# Pairing a minibinder with the strand edges of a metallopeptidase

A site made of exposed strands, loops and helix ends poses a mixed chemical problem. Backbone groups need hydrogen-bond partners, nonpolar patches need cover, and arginines sit among both. Here the target was an M48 family metallopeptidase from Streptomyces, and the binder was a 63-residue minibinder with three strands.

Target sequence: MVSGASFGYLGRRHRLRVVAAEPGTRVRLHQGWLELPRPDSPRVGARLIADWYTARGVDWMTARMRLLAARAGVAPGGIVVRDLNERWGACDPDGTITVHWALMQLPPALVDLVLVHELTHLAVPAHGPAFRRRMRLALGDLEGLEHRFAQAEPDLWRGAV

Starting binder: MLEEIRERFRLDGLTDEELRRYRIEYEEFDGRDADGRPRRYALAFAVDPDTNEGVAQLIFLPR

Predicted complex (target, then binder):
């Protein structure tokens, strides 16, 4: 059976190393490892890792969403990156796009799949042929991306529920 | 559970001596698989008690 030994970041897997918890030590990618300052408990450790993904997600997905929104001709109200339990994304009535921090484990093309899905709700509220047509225009091989996402999803760590 | 975790660290390269000396801590978490069904995870740490350095693993549990 597979690994729990590694965590993804934009499609690349990194092993987790524990380092001594000194002042100023933080979760980071360093020399091929995802470094975690020795936490007081495994649950604190999990929270530190989730917080790291959230911060990376805010930076990376905000910039990415701006590009995708321009291509799709829509104007989202903003982005929120947080825990969404078993959901990957949501589009609120005010146009705010919310996405799960765990998406940062995926290759950029699979992150795009989720971002474009939520952005498309700004133009076509309901799922159907028009929704899927806009998705294909933005992404290209929609069905191939959906297949890749389904193959990757079981290996993603989504934190505690 | 502890025996399964020790075996996974052994498979990941910890020696028998390290496995005896390192402190192993873990906690189980509730989660879901791709079909939305319950799937448990463990986050486990194997840490040298003298240096507070070591390795960790996320382990998907069978049930």
């Amino acid at each position: 059976m597979v690994s729990g030994a590694s965590f993804g970041y934009l499609g690349r897997r990194h092993r987790l190393r524990v380092v001594a918890a000194e002042p100023g030590t933080r979760v980071r990618l360093h020399q091929g490892w995802l470094e975690l300052p020795r936490p007081d408990s495994p649950r604190v450790g999990a929270r530190l890792i989730a917080d790291w993904y959230t911060a990376r997600g805010v930076d990376w997905m905000t910039a990415r969403m701006r590009l995708l929104a321009a291509r799709a001709g829509v104007a989202p109200g903003g982005i929120v990156v947080r825990d969404l339990n078993e959901r990957w994304g949501a589009c609120d009535p005010d146009g705010t796009i919310t996405v799960h921090w765990a998406l940062m484990q995926l290759p950029p093309a699979l992150v795009d799949l989720v971002l474009v899905h939520e952005l498309t709700h700004l133009a076509v509220p309901a799922h159907g042929p028009a929704f899927r047509r806009r998705m294909r225009l933005a992404l290209g091989d929609l069905e191939g991306l959906e297949h890749r996402f389904a193959q990757a999803e079981p290996d993603l760590w989504r934190g505690a529920v | 559970m502890l025996e399964e975790i020790r075996e996974r660290f052994r498979l990941d390269g910890l020696t028998d001596e390290e496995l005896r000396r390192y402190r192993i801590e873990y906690e189980e978490f509730d989660g879901r698989d791709a079909d939305g069904r319950p799937r448990r995870y463990a986050l486990a740490f194997a840490v040298d008690p003298d240096t507070n350095e070591g390795v960790a693993q996320l382990i998907f549990l069978p049930r």

Every structure and every change in binding came from computation, not experiment. Each trial edited the working design, the best binder so far, and was compared with it.

## The third strand and its neighbors

The F29V, E53V, V55I, L58I variant in trial 1 was predicted to lose much of its affinity. The binder's Phe29 had rested on target Arg43, Ala46 and Ala160. Its Glu53 had covered Val19, its Val55 had grazed Leu16 and Val18, and its Leu58 had paired with Gly4 while touching Phe7 and Trp157. No reliable complex emerged, and no single edit could be blamed.

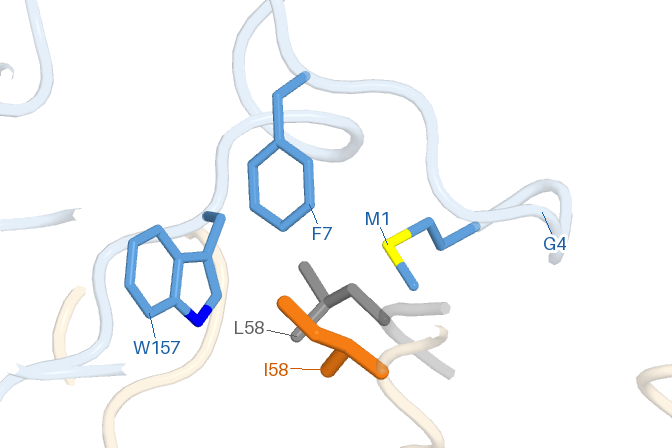
L58I near target Met1, Gly4, Phe7 and Trp157, with the old side chain gray, the new one orange and target residues blue. Each close-up shows one of several predicted models, with close polar atoms joined by dashes; some don't hold up in repeat predictions, and the text doesn't count them.

With E53P alone in trial 2, predicted binding fell sharply. Glu53 had lain against target Val19, and the variant had no dependable pose. Proline restricts the backbone and lacks an amide hydrogen, so it may have distorted the strand just where binder Gly54 paired with target Val18.

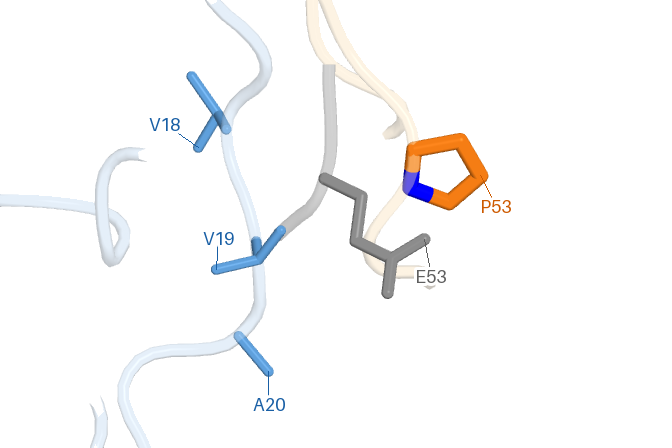
E53P beside target Val18, Val19 and Ala20.

Carrying F29Y and E53S in trial 3, the binder was probably weaker than the working design. Tyr29 kept target Ala160 but lost Arg43 and Ala46, while Ser53 only brushed Val18, Val19 and Ala20. Reduced packing may have outweighed a new backbone hydrogen bond from binder Asn52 to target Ala20.

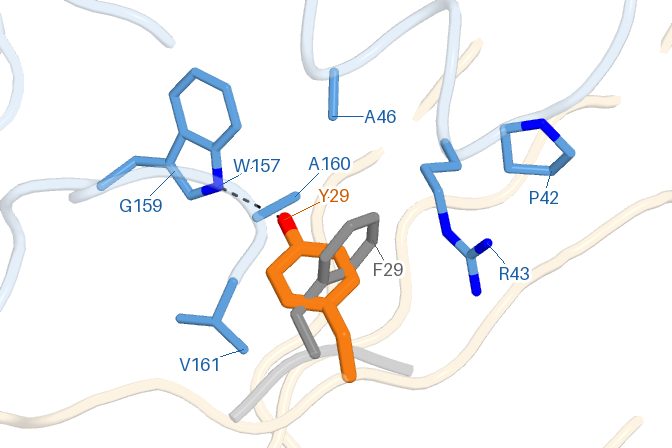
F29Y among target Pro42, Arg43, Ala46, Trp157 and Ala160.

The E27D, E53D variant in trial 4 was expected to lose affinity. Binder Glu27 had covered target Pro42 and Arg43, making both a salt bridge and a backbone hydrogen bond with the arginine, and Glu53 had covered Val19. The new pose was uncertain. Both edits preserved charge but shortened the side chain, suggesting that reach mattered at one site or both.

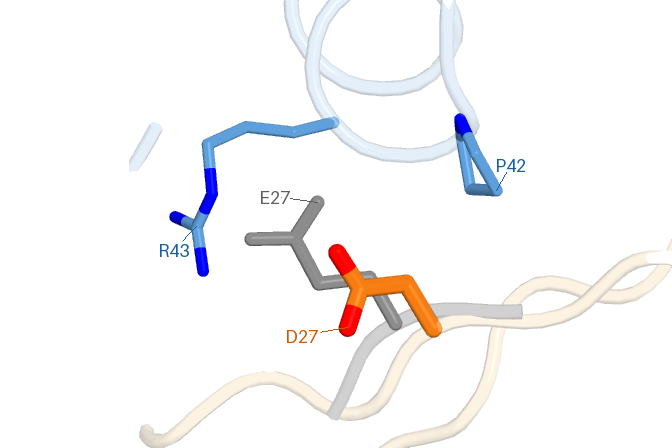
E27D beside target Pro42 and Arg43.

## Across the binder's sheet

With Y41F in trial 5, predicted binding stayed put. Tyr41, on the binder's second strand, had made no consistent contact, whereas phenylalanine settled against target Trp157, Gly159 and Ala160. The added contacts brought no clear benefit, and the edit was not kept.

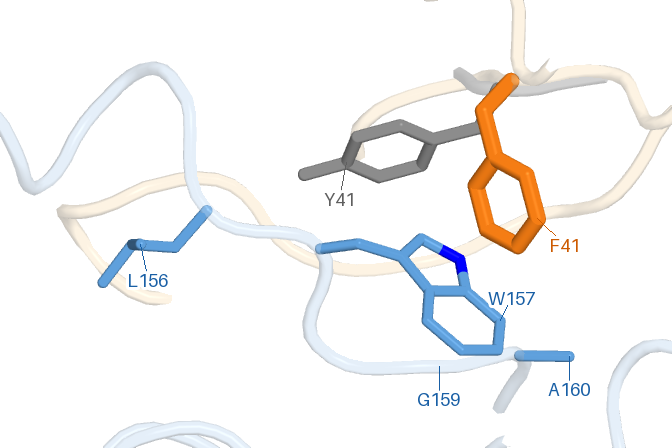
Y41F near target Leu156, Trp157, Gly159 and Ala160.

Carrying G54Q and I59L in trial 6, the binder was probably weaker. Gly54 had paired with the backbone of target Val18, and Ile59 had skimmed Gly4. The binder now adopted a different pose, with Gln54 hydrogen-bonded to target Arg64 and Leu59 against Ala63. The original strand pairing may not have accommodated the pair of edits.

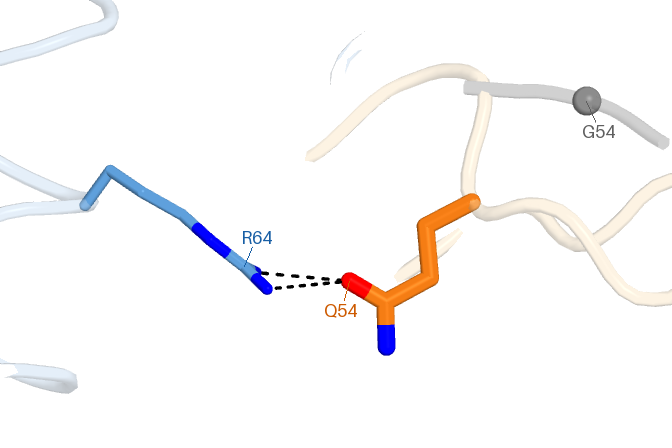
G54Q and target Arg64, with the old binder laid onto the new pose.

The E25M, F29L, N52Y, I59L variant in trial 7 was predicted to lose a great deal of affinity. Binder Glu25 had formed a salt bridge with target Arg38, and Asn52 had hydrogen-bonded to it. Both partners changed at once, as did the Phe29 ring and the lightly engaged Ile59. No credible pose remained to separate their effects.

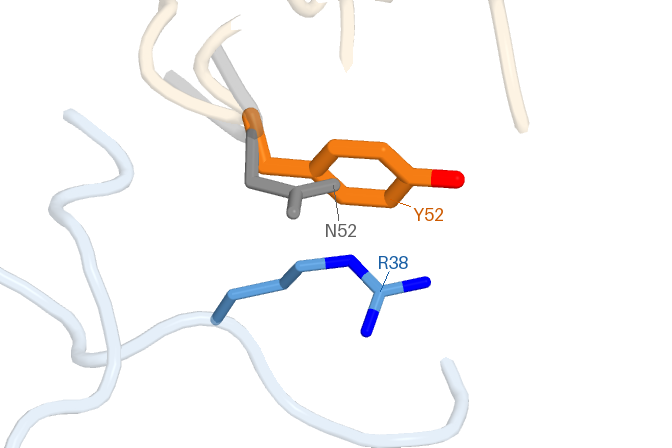
N52Y beside target Arg38.

With D12E and L58P in trial 8, modelled binding dropped steeply. Asp12, in the binder's helix, had only grazed target Arg15, whereas Leu58 had paired with Gly4 and packed against Phe7 and Trp157. The variant could not be placed reliably. Proline was the likelier culprit, since it removed both an amide hydrogen and the leucine's nonpolar reach.

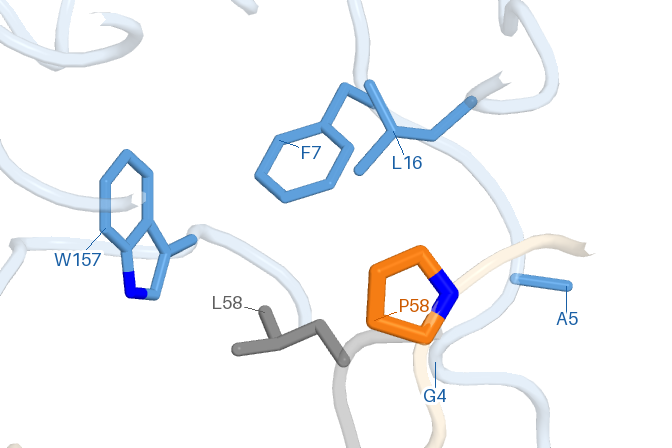
L58P near target Gly4, Ala5, Phe7, Leu16 and Trp157, with the variant laid onto the earlier pose.

Carrying A56R in trial 9, the binder was probably far weaker. Ala56 had both paired with and packed against target Leu16, and the variant gave no trustworthy complex. A long, charged side chain presumably found neither room nor solvation where a methyl group had fitted.

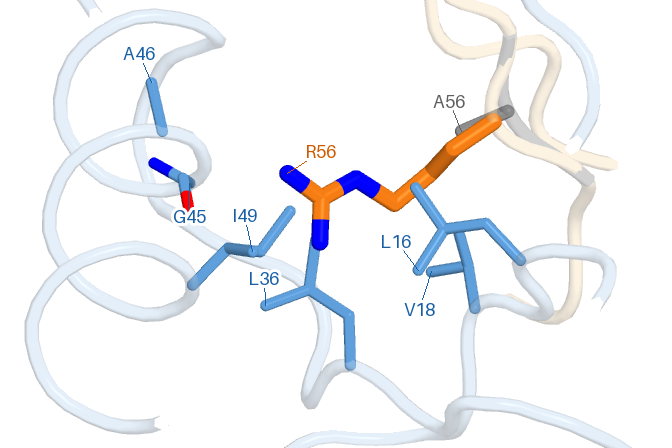
A56R among target Leu16, Val18, Leu36 and Ile49, with the variant laid onto the earlier pose.

## The binder's helix and the loop after its first strand

The D12R variant in trial 10 was expected to keep about the same affinity. In place of aspartate's glancing contact, it put a like charge near target Arg15, while binder Leu58 gained packing on Ala5. Water may have screened the repulsion. The working design stayed unchanged.

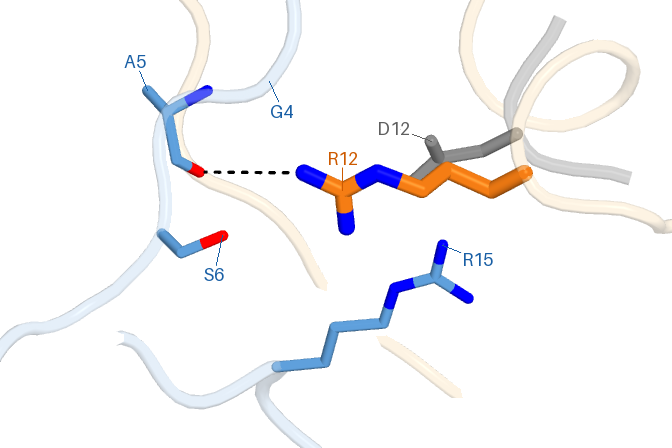
D12R near target Gly4, Ala5, Ser6 and Arg15.

With A34G in trial 11, predicted binding rose greatly. Ala34, in a binder loop, had rested on target Pro154. Glycine instead made backbone hydrogen bonds with Leu156 and Arg158, and binder Arg32 gained packing against Asn85 and Arg158. Glycine can adopt backbone angles unfavorable to alanine, which plausibly let the loop fit the target's C-terminal segment. This became the working design.

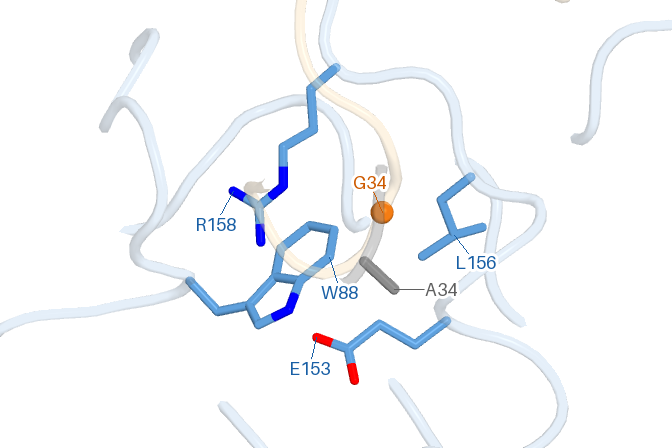
A34G near target Trp88, Glu153, Leu156 and Arg158, with the old binder laid onto the new pose.

## The target's N-terminus and the surface around Pro42

Carrying Y22A, D33E, V47A and F60I in trial 12, the binder was probably stronger. Position 22 had no steady contact either way, and Glu33 retained the backbone hydrogen bond to target Arg158. Ala47 gave up valine's packing on Val18 and Arg38, and binder Glu27 lost its salt bridge with Arg43.

Where Phe60 had leaned on target Trp157, Ile60 paired with Ser3 and touched Ala5. Binder Leu58 switched its backbone partner from Gly4 to Ala5, and Ile59 reached Val2. This extended pairing may explain the gain, though no edit was isolated. All four were carried forward.

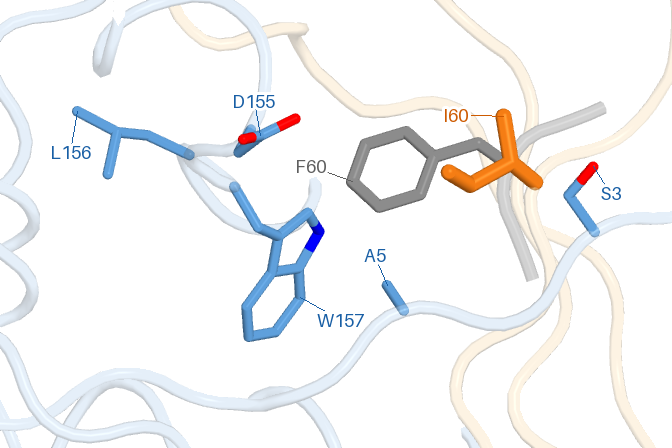
F60I near target Ser3, Ala5, Asp155, Leu156 and Trp157.

The R8Q, F45L variant in trial 13 was predicted to gain affinity. Arg8, in the binder's helix, had hardly met target Val2, Ser3 and Gly4. Glutamine packed along them and hydrogen-bonded to the backbone of Val2 and Gly4, a job that suits an amide. Leu45 kept phenylalanine's contacts with target Val18, Pro39 and Pro42 but lost Leu36.

Elsewhere, binder Glu4 and Pro62 reached target Val2 and Met1, respectively, while binder Leu43 lost Ala46 and Leu58 lost its packing on Ala5. Both edits entered the working design, their separate contributions unknown.

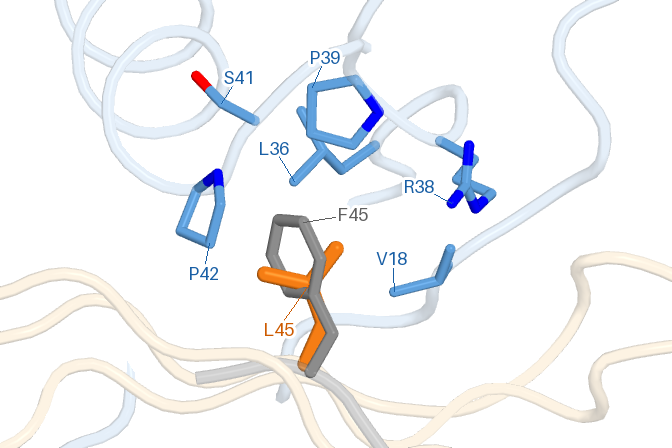
F45L among target Val18, Leu36, Pro39 and Pro42.

## The first and second strands

With R23F in trial 14, predicted binding went down. Binder Arg23 had sat near the like charge of target Arg38, which phenylalanine merely brushed. Binder Val55 lost target Trp33, but Glu25, Ala47 and Gln57 all gained packing. The contacts did not explain the decline, and Arg23 stayed.

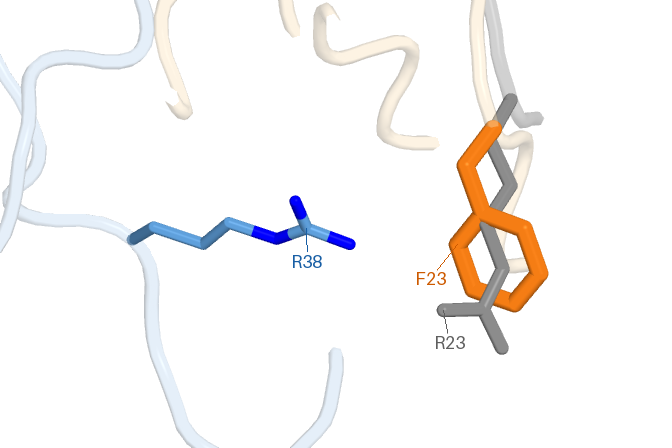
R23F beside target Arg38.

Carrying E33K and L43N in trial 15, the binder was probably much weaker. Glu33 had made a backbone hydrogen bond to target Arg158, and Leu43 had covered Pro42 and Gly45. No convincing pose survived. Either a positive charge near the arginine or a polar amide on the nonpolar patch could have been responsible.

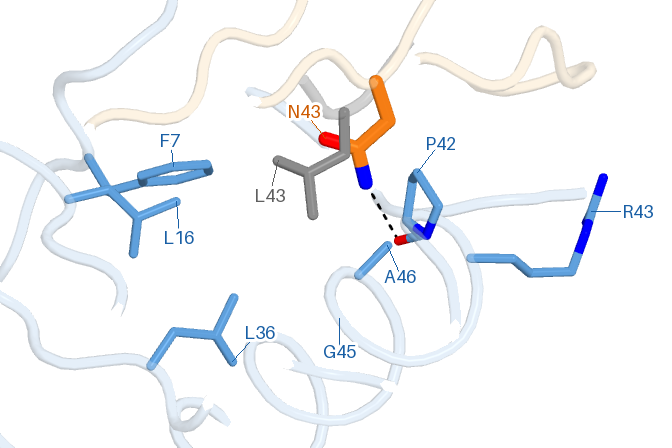
L43N near target Phe7, Leu16, Leu36, Pro42, Gly45 and Ala46.

The E33A, D35A, L45A, I60V variant in trial 16 was expected to lose affinity heavily. The original residues had engaged target Arg158, Glu153, the Val18–Pro39–Pro42 patch and Ser3, respectively. Shrinking all four left no reliable complex, perhaps because too much packing vanished together. The edits were discarded.

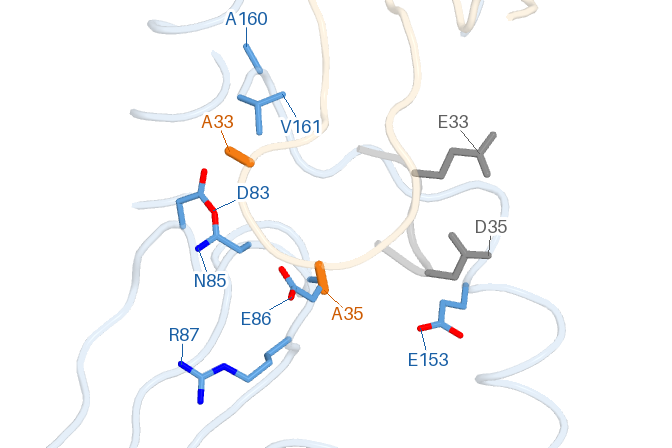
E33A and D35A near target Asn85, Glu86, Arg87 and Glu153, with the variant laid onto the earlier pose.

With E25P, L45F, Q57E and I60A in trial 17, computed binding fell a long way. Pro25 could not maintain the salt bridge with target Arg38. Phe45 recovered Leu36, Glu57 touched Gly4 and Ala5 as lightly as glutamine had, and Ala60 still paired with Ser3. However, binder Gln8 lost its hold on Val2 and Ser3, and Phe29 left Arg43. Proline within a strand was a plausible but unproven cause.

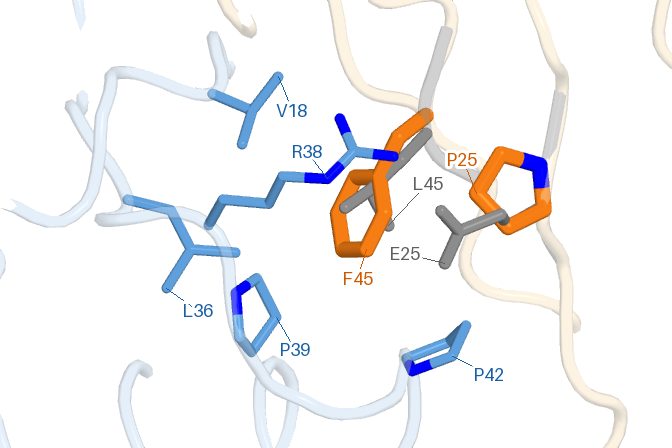
L45F and E25P near target Val18, Leu36, Arg38, Pro39 and Pro42.

## The assembled interface

The best design came from trial 13 and carried R8Q, Y22A, D33E, A34G, F45L, V47A and F60I. It had a confidently modelled interface and was predicted to bind far better than the starting binder.

Final binder: MLEEIREQFRLDGLTDEELRRARIEYEEFDGREGDGRPRRYALALAADPDTNEGVAQLIILPR

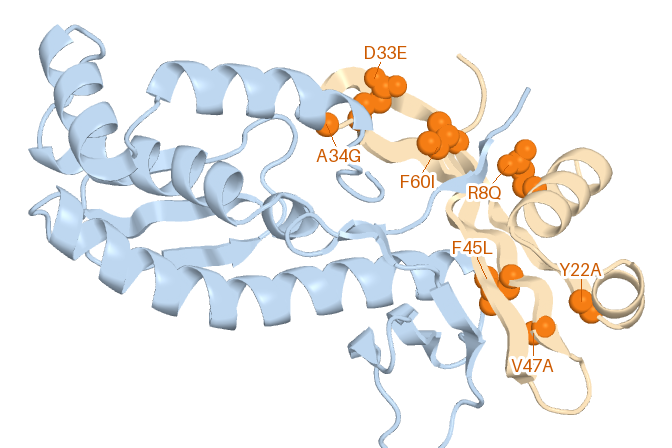
The final complex, with the target pale blue, the binder pale orange and side chains that differ from the start as orange spheres.

Above all, the predictions favored backbone pairing. Binder positions 54, 56, 58 and 60 paired with target Val18, Leu16, Ala5 and Ser3, while positions 30 and 32–34 held the segment from Leu156 to Val161. Glycine at 34 and the small, nonpolar alanine at 56 were the preferences best supported by single edits.

On less direct evidence, they favored nonpolar side chains at binder positions 29, 43, 45 and 58, covering the target surface around Phe7, Val18, Pro42, Ala46 and Trp157. Around these, binder Gln8 met the target's N-terminal backbone, Glu25 and Asn52 met Arg38, Glu27 met Arg43, Arg32 met Glu86, and Glu53 covered Val19.

The predictions disfavored proline in the binder's strands, a bulky charge at 56, phenylalanine at 23, and combinations that shortened the interface glutamates or stripped away nonpolar packing.